Client: My target is a GGDEF domain-containing protein from Campylobacterales, possibly just one domain of it. Its sequence is: MIDALQEHRLHYQETLFNAVNPYHYRFTRYHANYSVVLAYISEESGDLTACGDYLRGSDSIIYFRSNFCAIIFDSTNEEQGIKAANNVFSRVQARFFSKHFYMTVITATDEKSEFQMIHDLFDLMSYALEHNMDNLVLDSSQVI

The starting minibinder is: SEEAKRNVREAEAEYRKVDAAVDKIDDGYGKKGQGPPPKLQKEIDEALLKTRRAAFQALDPLRKAQ

Predicted structure:
Amino acid sequence: MIDALQEHRLHYQETLFNAVNPYHYRFTRYHANYSVVLAYISEESGDLTACGDYLRGSDSIIYFRSNFCAIIFDSTNEEQGIKAANNVFSRVQARFFSKHFYMTVITATDEKSEFQMIHDLFDLMSYALEHNMDNLVLDSSQVI
Amino acid sequence: SEEAKRNVREAEAEYRKVDAAVDKIDDGYGKKGQGPPPKLQKEIDEALLKTRRAAFQALDPLRKAQ
């Protein structure tokens, strides 16, 4: 639920930060872009384990709960990150036909620190939940 | 608010200062072919956690102020 996500949000952000560190190091040092996704099913019976089956070896997945995970797509600019997120989404969404499946994506930029990027990614998920924007991949260009 | 933005910048700067100091410690032990002693490693981990947490906490007021 929205309240449970908000109650543990600081912990989830810190856990994701640790996973992002090596990607952000390569971003700042070598200009190797990366994108970060949150995937959430509001029903507690949701199981996002299958998301890991569609990742490359250099990508990462972090399972916060069975129904809530983060994915890091290595070597992706914004367009590529959105496409990669949509690929995972399309491959797993049939498993959740009767459930509310949410996905948000953000790509690292020079204008935001990794702290700000992660914080904004969680704000984007909160926006998606508040506005019932399930069954699509939401990026920052769709929030005004 | 400008105060909220300054608080975020200062918290992030503190994390980066700690992280840089930790890098120097790790490099020193790496030249010896080993890692920091367990007690020092725990102190390092706690300092990074504390400053990282403070940076995320500073971002919440900034978001609400907007």

How does it sit?

Consultant: All structures and outcomes here are computed, not measured in an assay. The binder lays two helices against a mostly helical face of the target. Its first helix supplies E12, Y15 and R16, which meet the target's S113, E114, F115 and F17. Its second supplies R52, R53, A55, F56, L59, D60 and R63. The target's F17 and F115 form a hydrophobic center, with polar and charged residues such as E14, N18, H119 and D123 around it.

Client: The first round is D26N. Binder D26, in the first helix, has no steady contact with the target. What happens?

Consultant: The modelled interface is essentially unchanged, so the starting design remains the parent, the best design so far. N26 makes no lasting contact either, which probably explains why removing the charge matters so little.

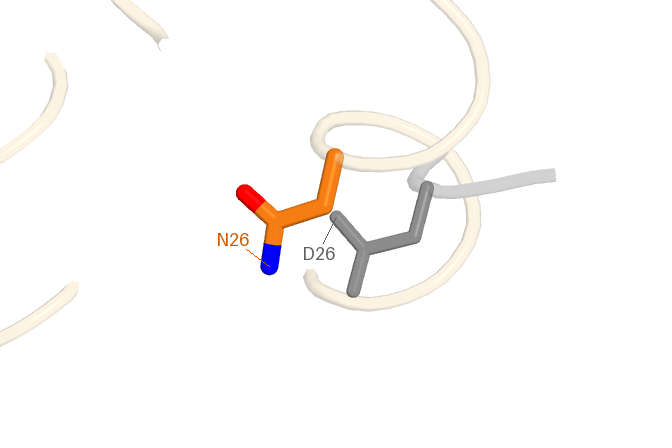
D26N, with no target residue close enough to draw; close-ups show the old side chain in gray, the new one in orange and target residues in blue. Each close-up shows one of several predicted models, with close polar atoms joined by dashes; the text counts only contacts that most of the models share.

Client: What about E12D+R63Q? Binder E12 hydrogen-bonds to target S113 and rests on F115. Binder R63 lies against H119 and D123, forming a salt bridge with D123, but also sits near the positive R9.

Consultant: The pair underperforms badly in silico and is dropped. The variant has no reliable pose from which to read contacts. A shorter aspartate may not reach S113, and glutamine cannot form a salt bridge, but either mutation or both could be responsible.

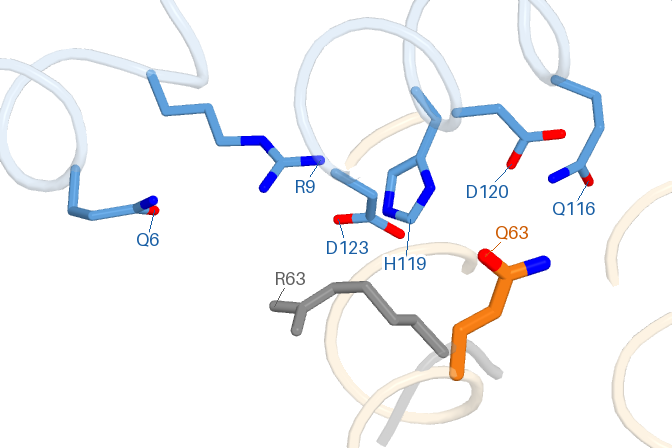
R63Q, with target residues Q6, R9, Q116, H119, D120 and D123.

Client: Next is F56Y. The binder's F56 nestles among target L10, Q13, E14, F17, F115 and I118.

Consultant: This is a far poorer predicted binder, and the parent keeps F56. The placement of the variant is too uncertain to describe. Tyrosine adds only a hydroxyl, so I infer that this snug, largely hydrophobic site accommodates the extra polar group poorly.

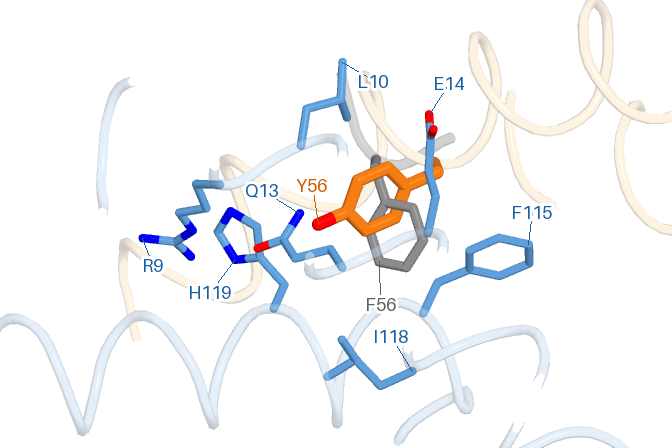
F56Y laid onto the earlier design's pose, with target residues including L10, Q13, E14, F115 and I118.

Client: And G35S+A55V? Binder G35 is in a loop with no steady target contact, while A55, in the second helix, touches target F115.

Consultant: The modelled interface improves, and this becomes the parent. V55 still touches F115, and S35 stays clear of the target. Valine may cover more of the aromatic ring than alanine does, though serine could also help by restraining the loop. Neither mutation is tested alone, so they share the credit.

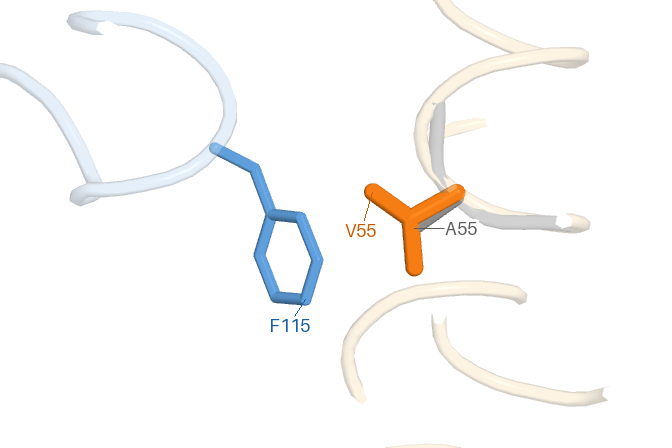
A55V beside target F115.

Client: How does R16K+L59Y fare? Binder R16 forms a salt bridge with target E114, and L59 lies against F115, Q116 and H119.

Consultant: It is disfavored by the calculation, and the parent stands. Y59 keeps the same neighbors as leucine, but K16 has no steady partner. Lysine retains the charge while lacking arginine's reach and broad hydrogen-bonding tip, which may explain the missing bridge. The bulkier tyrosine could carry a cost too.

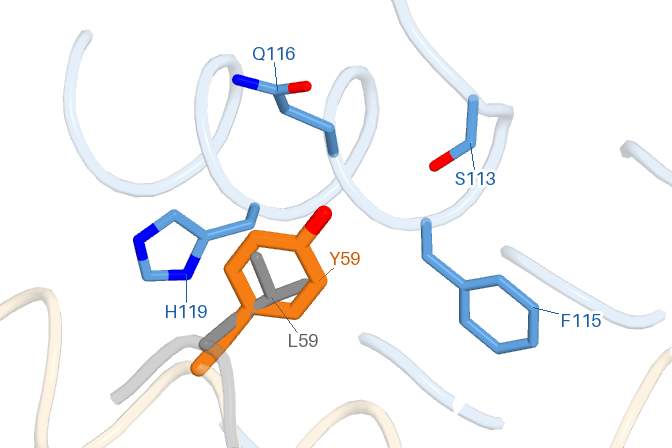
L59Y, with target residues S113, F115, Q116 and H119.

Client: Now R52F+R63H. In this parent, binder R52 lies along target E14, F17 and F115 and hydrogen-bonds to N18. R63 only grazes Q6 and R9.

Consultant: The modelled interface deteriorates sharply, so neither is kept. F52 retains the packing partners but loses the bond to N18, and H63 grazes the same residues as before. Meanwhile, binder F56 loses contact with E14 and F17. A rigid ring at 52 might crowd its neighbor out of place, although histidine's part cannot be separated.

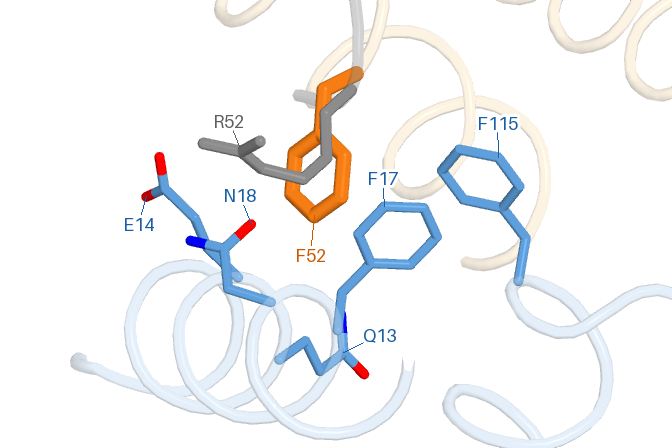
R52F, with target residues Q13, E14, F17, N18 and F115.

Client: What does V55R do? The binder's V55 sits against target F115.

Consultant: It is predicted to destabilize the complex severely, and valine stays. No dependable pose emerges. Both alanine and valine fit here, which suggests a tight hydrophobic spot with little room for a long, charged side chain.

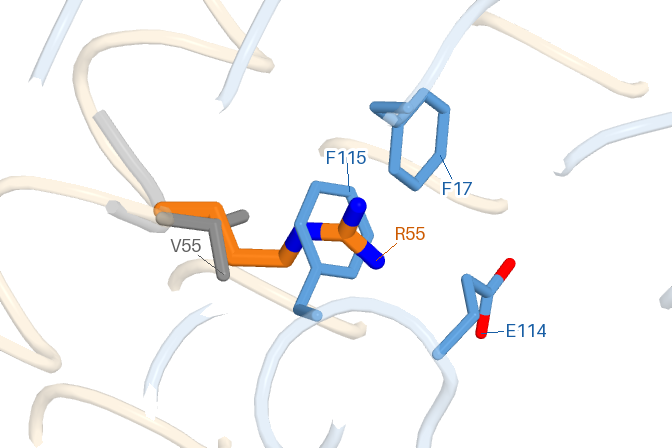
V55R laid onto the earlier design's pose, with target residues F17, E114 and F115.

Client: Then R16T, on its own, replacing the binder arginine that pairs with target E114.

Consultant: That underperforms in silico and is set aside. T16 makes no steady contact, being short and uncharged. Since this mutation comes alone, it supports the idea that the salt bridge contributes, though threonine's weaker preference for helices may add to the loss.

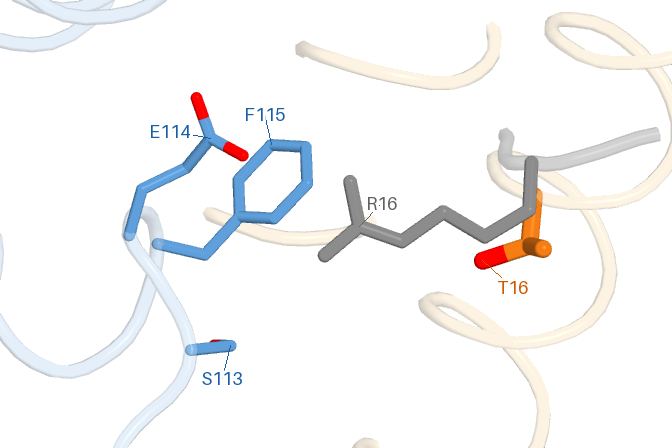
R16T, with target residues S113, E114 and F115.

Client: How about R52I? Again, binder R52 lies along E14, F17 and F115, with a hydrogen bond to N18.

Consultant: The variant is a better predicted binder and takes over as parent, carrying G35S+A55V with it. I52 packs against F17 and F115, and binder L49 now reaches E14. The bond to N18 is gone, so it is evidently dispensable. A compact hydrophobic side chain probably suits these aromatic rings better than a charged one. Hydrophobicity alone may not suffice, given how the variant containing F52 fares.

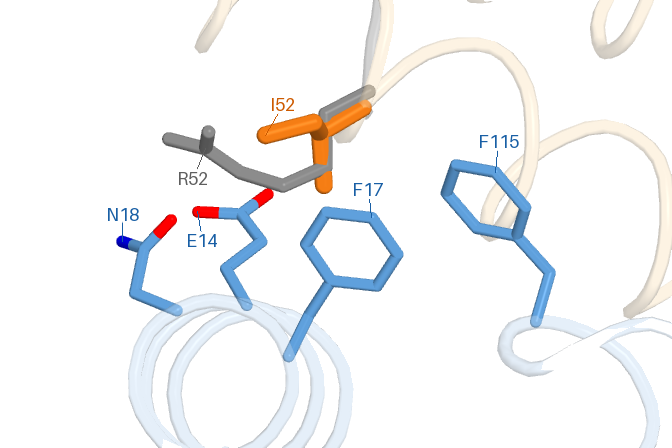
R52I, with target residues E14, F17, N18 and F115.

Client: Next comes D26N+I44M. Neither binder D26 nor I44, in the second helix, holds a contact with the target.

Consultant: The calculation finds little to choose between this and the parent, which stays. N26 and M44 also remain off the interface. The contact between binder L49 and target E14 disappears without an evident penalty, suggesting that it is a minor one.

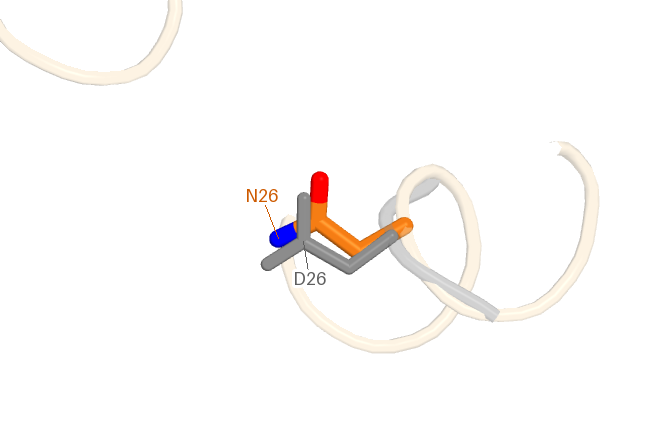
D26N, with no target residue near enough to be drawn.

Client: And A4L? Binder A4, near the start of the first helix, has no steady target contact.

Consultant: It performs about the same in silico and is not adopted. L4 finds no partner either, so the added hydrophobic surface presumably has nothing on the target to cover.

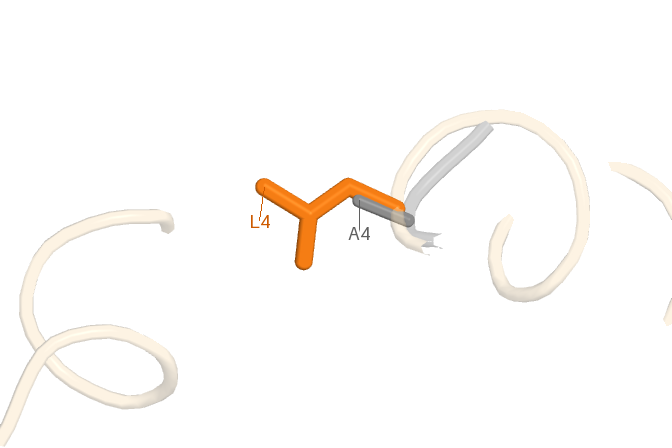
A4L, with no target residue within drawing range.

Client: What about R16F+F56Y? Binder R16 bridges to E114, and F56 now contacts Q13, E14, F17, F115 and I118.

Consultant: This is a poorer predicted binder, so the parent is retained. F16 has no steady contact. Y56 hydrogen-bonds to the backbone of F115 but loses E14, and binder L59 loses Q116. Tyrosine can therefore be seated in this background, perhaps at the price of shifting the packing. Each position has already suffered from a single mutation, so both may contribute, and the new hydrogen bond does not make up the loss.

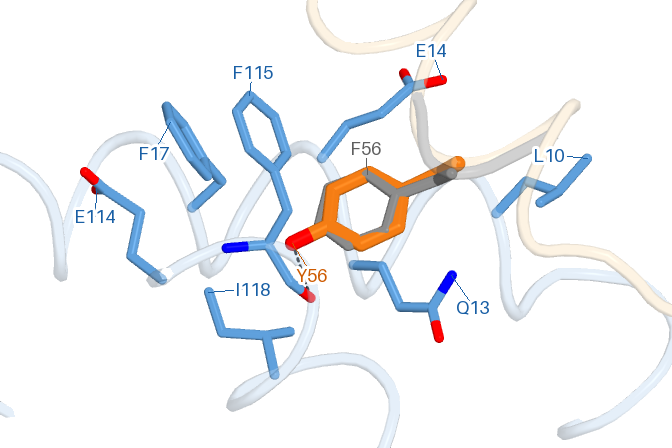
F56Y, with target residues L10, Q13, E14, F17, E114, F115 and I118.

Client: Now E12Q+R53Q. Binder E12 hydrogen-bonds to S113 and touches F115, while R53 lies against target E14 and forms a salt bridge with it.

Consultant: The calculation disfavors the pair, and it goes no further. Q12 preserves the contacts of glutamate. Q53 still touches E14, but a neutral hydrogen bond replaces the salt bridge. Losing that charge pairing is a plausible cause, although a weaker bond from Q12 to S113 could also contribute.

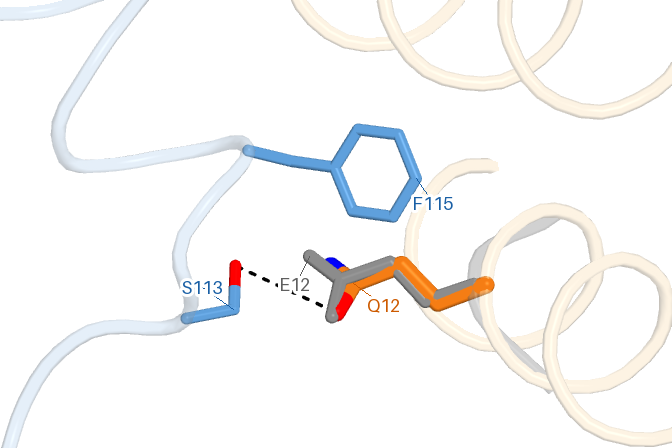
E12Q, with target residues S113 and F115.

Client: What does I44M do alone? Binder I44 has no steady hold on the target.

Consultant: The modelled interface neither improves nor deteriorates appreciably, and I44 stays. M44 is likewise out of contact. Exchanging hydrophobic side chains here seems to leave the binding face much as it is.

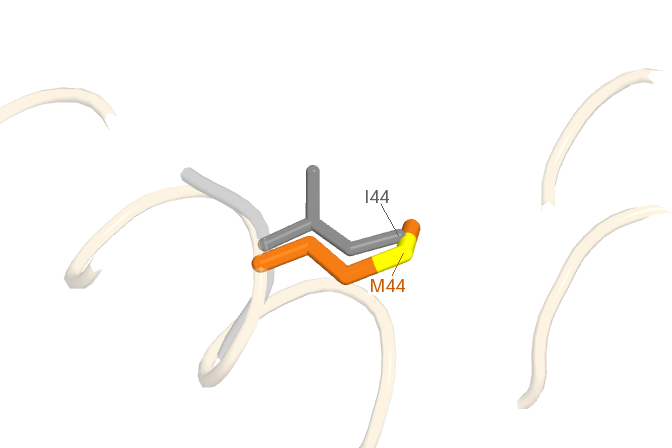
I44M, with no target residue close enough to appear.

Client: And P61A? Binder P61 lies in the second helix, with no steady target contact.

Consultant: It outperforms the parent in silico and replaces it. A61 has no steady contact either, so direct contacts do not explain the gain. Proline lacks the backbone NH that a helix uses for hydrogen bonding, whereas alanine favors helices. I infer that a more regular helix may better support the nearby L59 and R63.

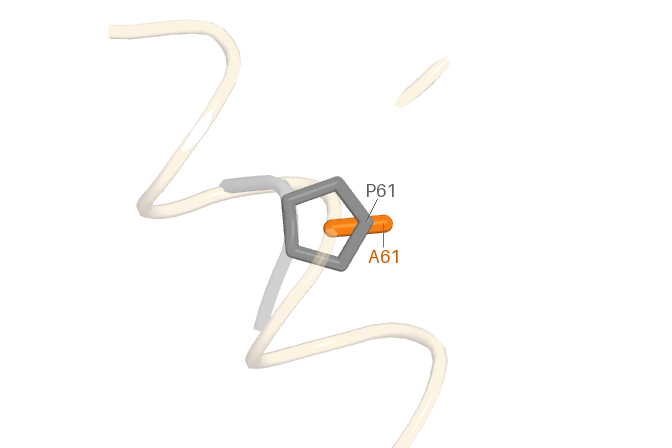
P61A, with no target residue near enough to be shown.

Client: How does A4L+D26N do on this parent? Both binder positions still lack steady target contacts.

Consultant: The calculation rates it about level, so the parent is unchanged. L4 and N26 stay off the interface, and the combination appears as neutral as each mutation is separately.

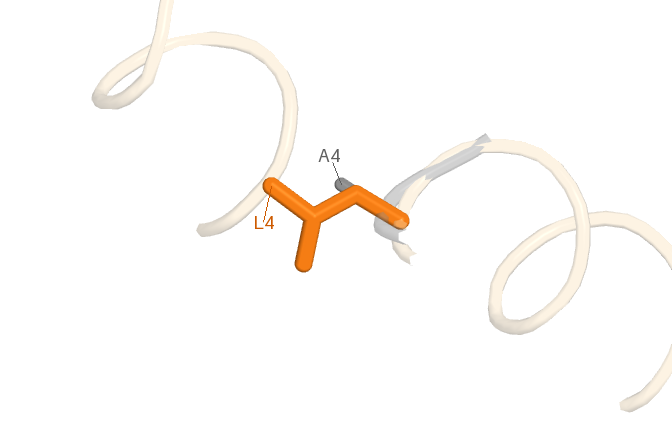
A4L, with no target residue close enough to draw.

Client: And D26N alone, now that A61 is in place? Binder D26 still has no regular partner on the target.

Consultant: Predicted binding is much the same, and D26 remains. N26 again makes no steady contact, consistent with a position where the charge has little bearing on the interface.

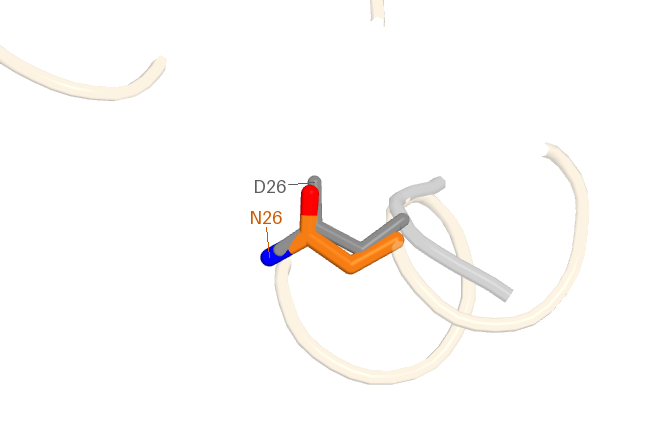
D26N, with no target residue in drawing range.

Client: Which design comes out best overall?

Consultant: The one carrying G35S+R52I+A55V+P61A. It is a far better predicted binder than the start, and its interface is modelled with confidence. Its sequence is: SEEAKRNVREAEAEYRKVDAAVDKIDDGYGKKGQSPPPKLQKEIDEALLKTIRAVFQALDALRKAQ

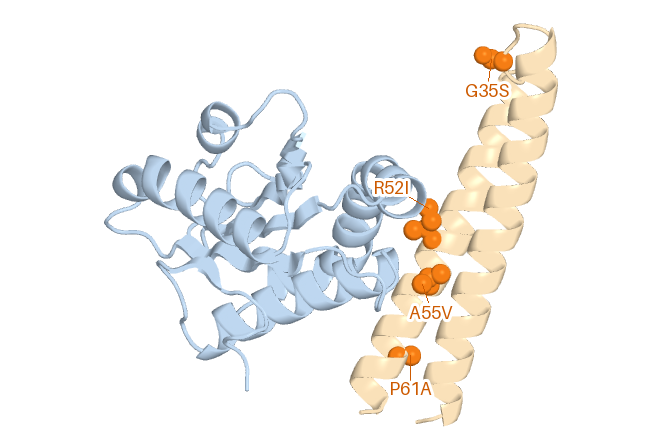
The whole final complex, with the target in pale blue, the binder in pale orange and the side chains that differ from the start as orange spheres.

Client: So what does this target want from a binder?

Consultant: The predictions favor close hydrophobic packing around the target's F17 and F115. On the binder, that means phenylalanine at 56, compact isoleucine at 52 and a small nonpolar residue at 55, with the caveat that valine arrives together with S35. Y15 and L59 complete the patch, although Y15 is never varied and L59 changes only in a pair.

Around that center, the predictions favor long, charged side chains. Binder R16 pairs with target E114, R53 with E14, and E12 hydrogen-bonds to S113. In the final design R63 also bridges to D123, though that contact is absent in an earlier parent. The evidence is clearest for R16, since the others change only in pairs. Behind the interface, alanine is preferred to proline at 61, while the mutations tried at 4, 26 and 44 make little difference.

The calculations argue against arginine at 55, tyrosine at 56 and any replacement at 16 that loses the bridge to E114. Less certainly, they argue against an aromatic ring at 52 and against shortening or neutralizing the other charged residues at the rim.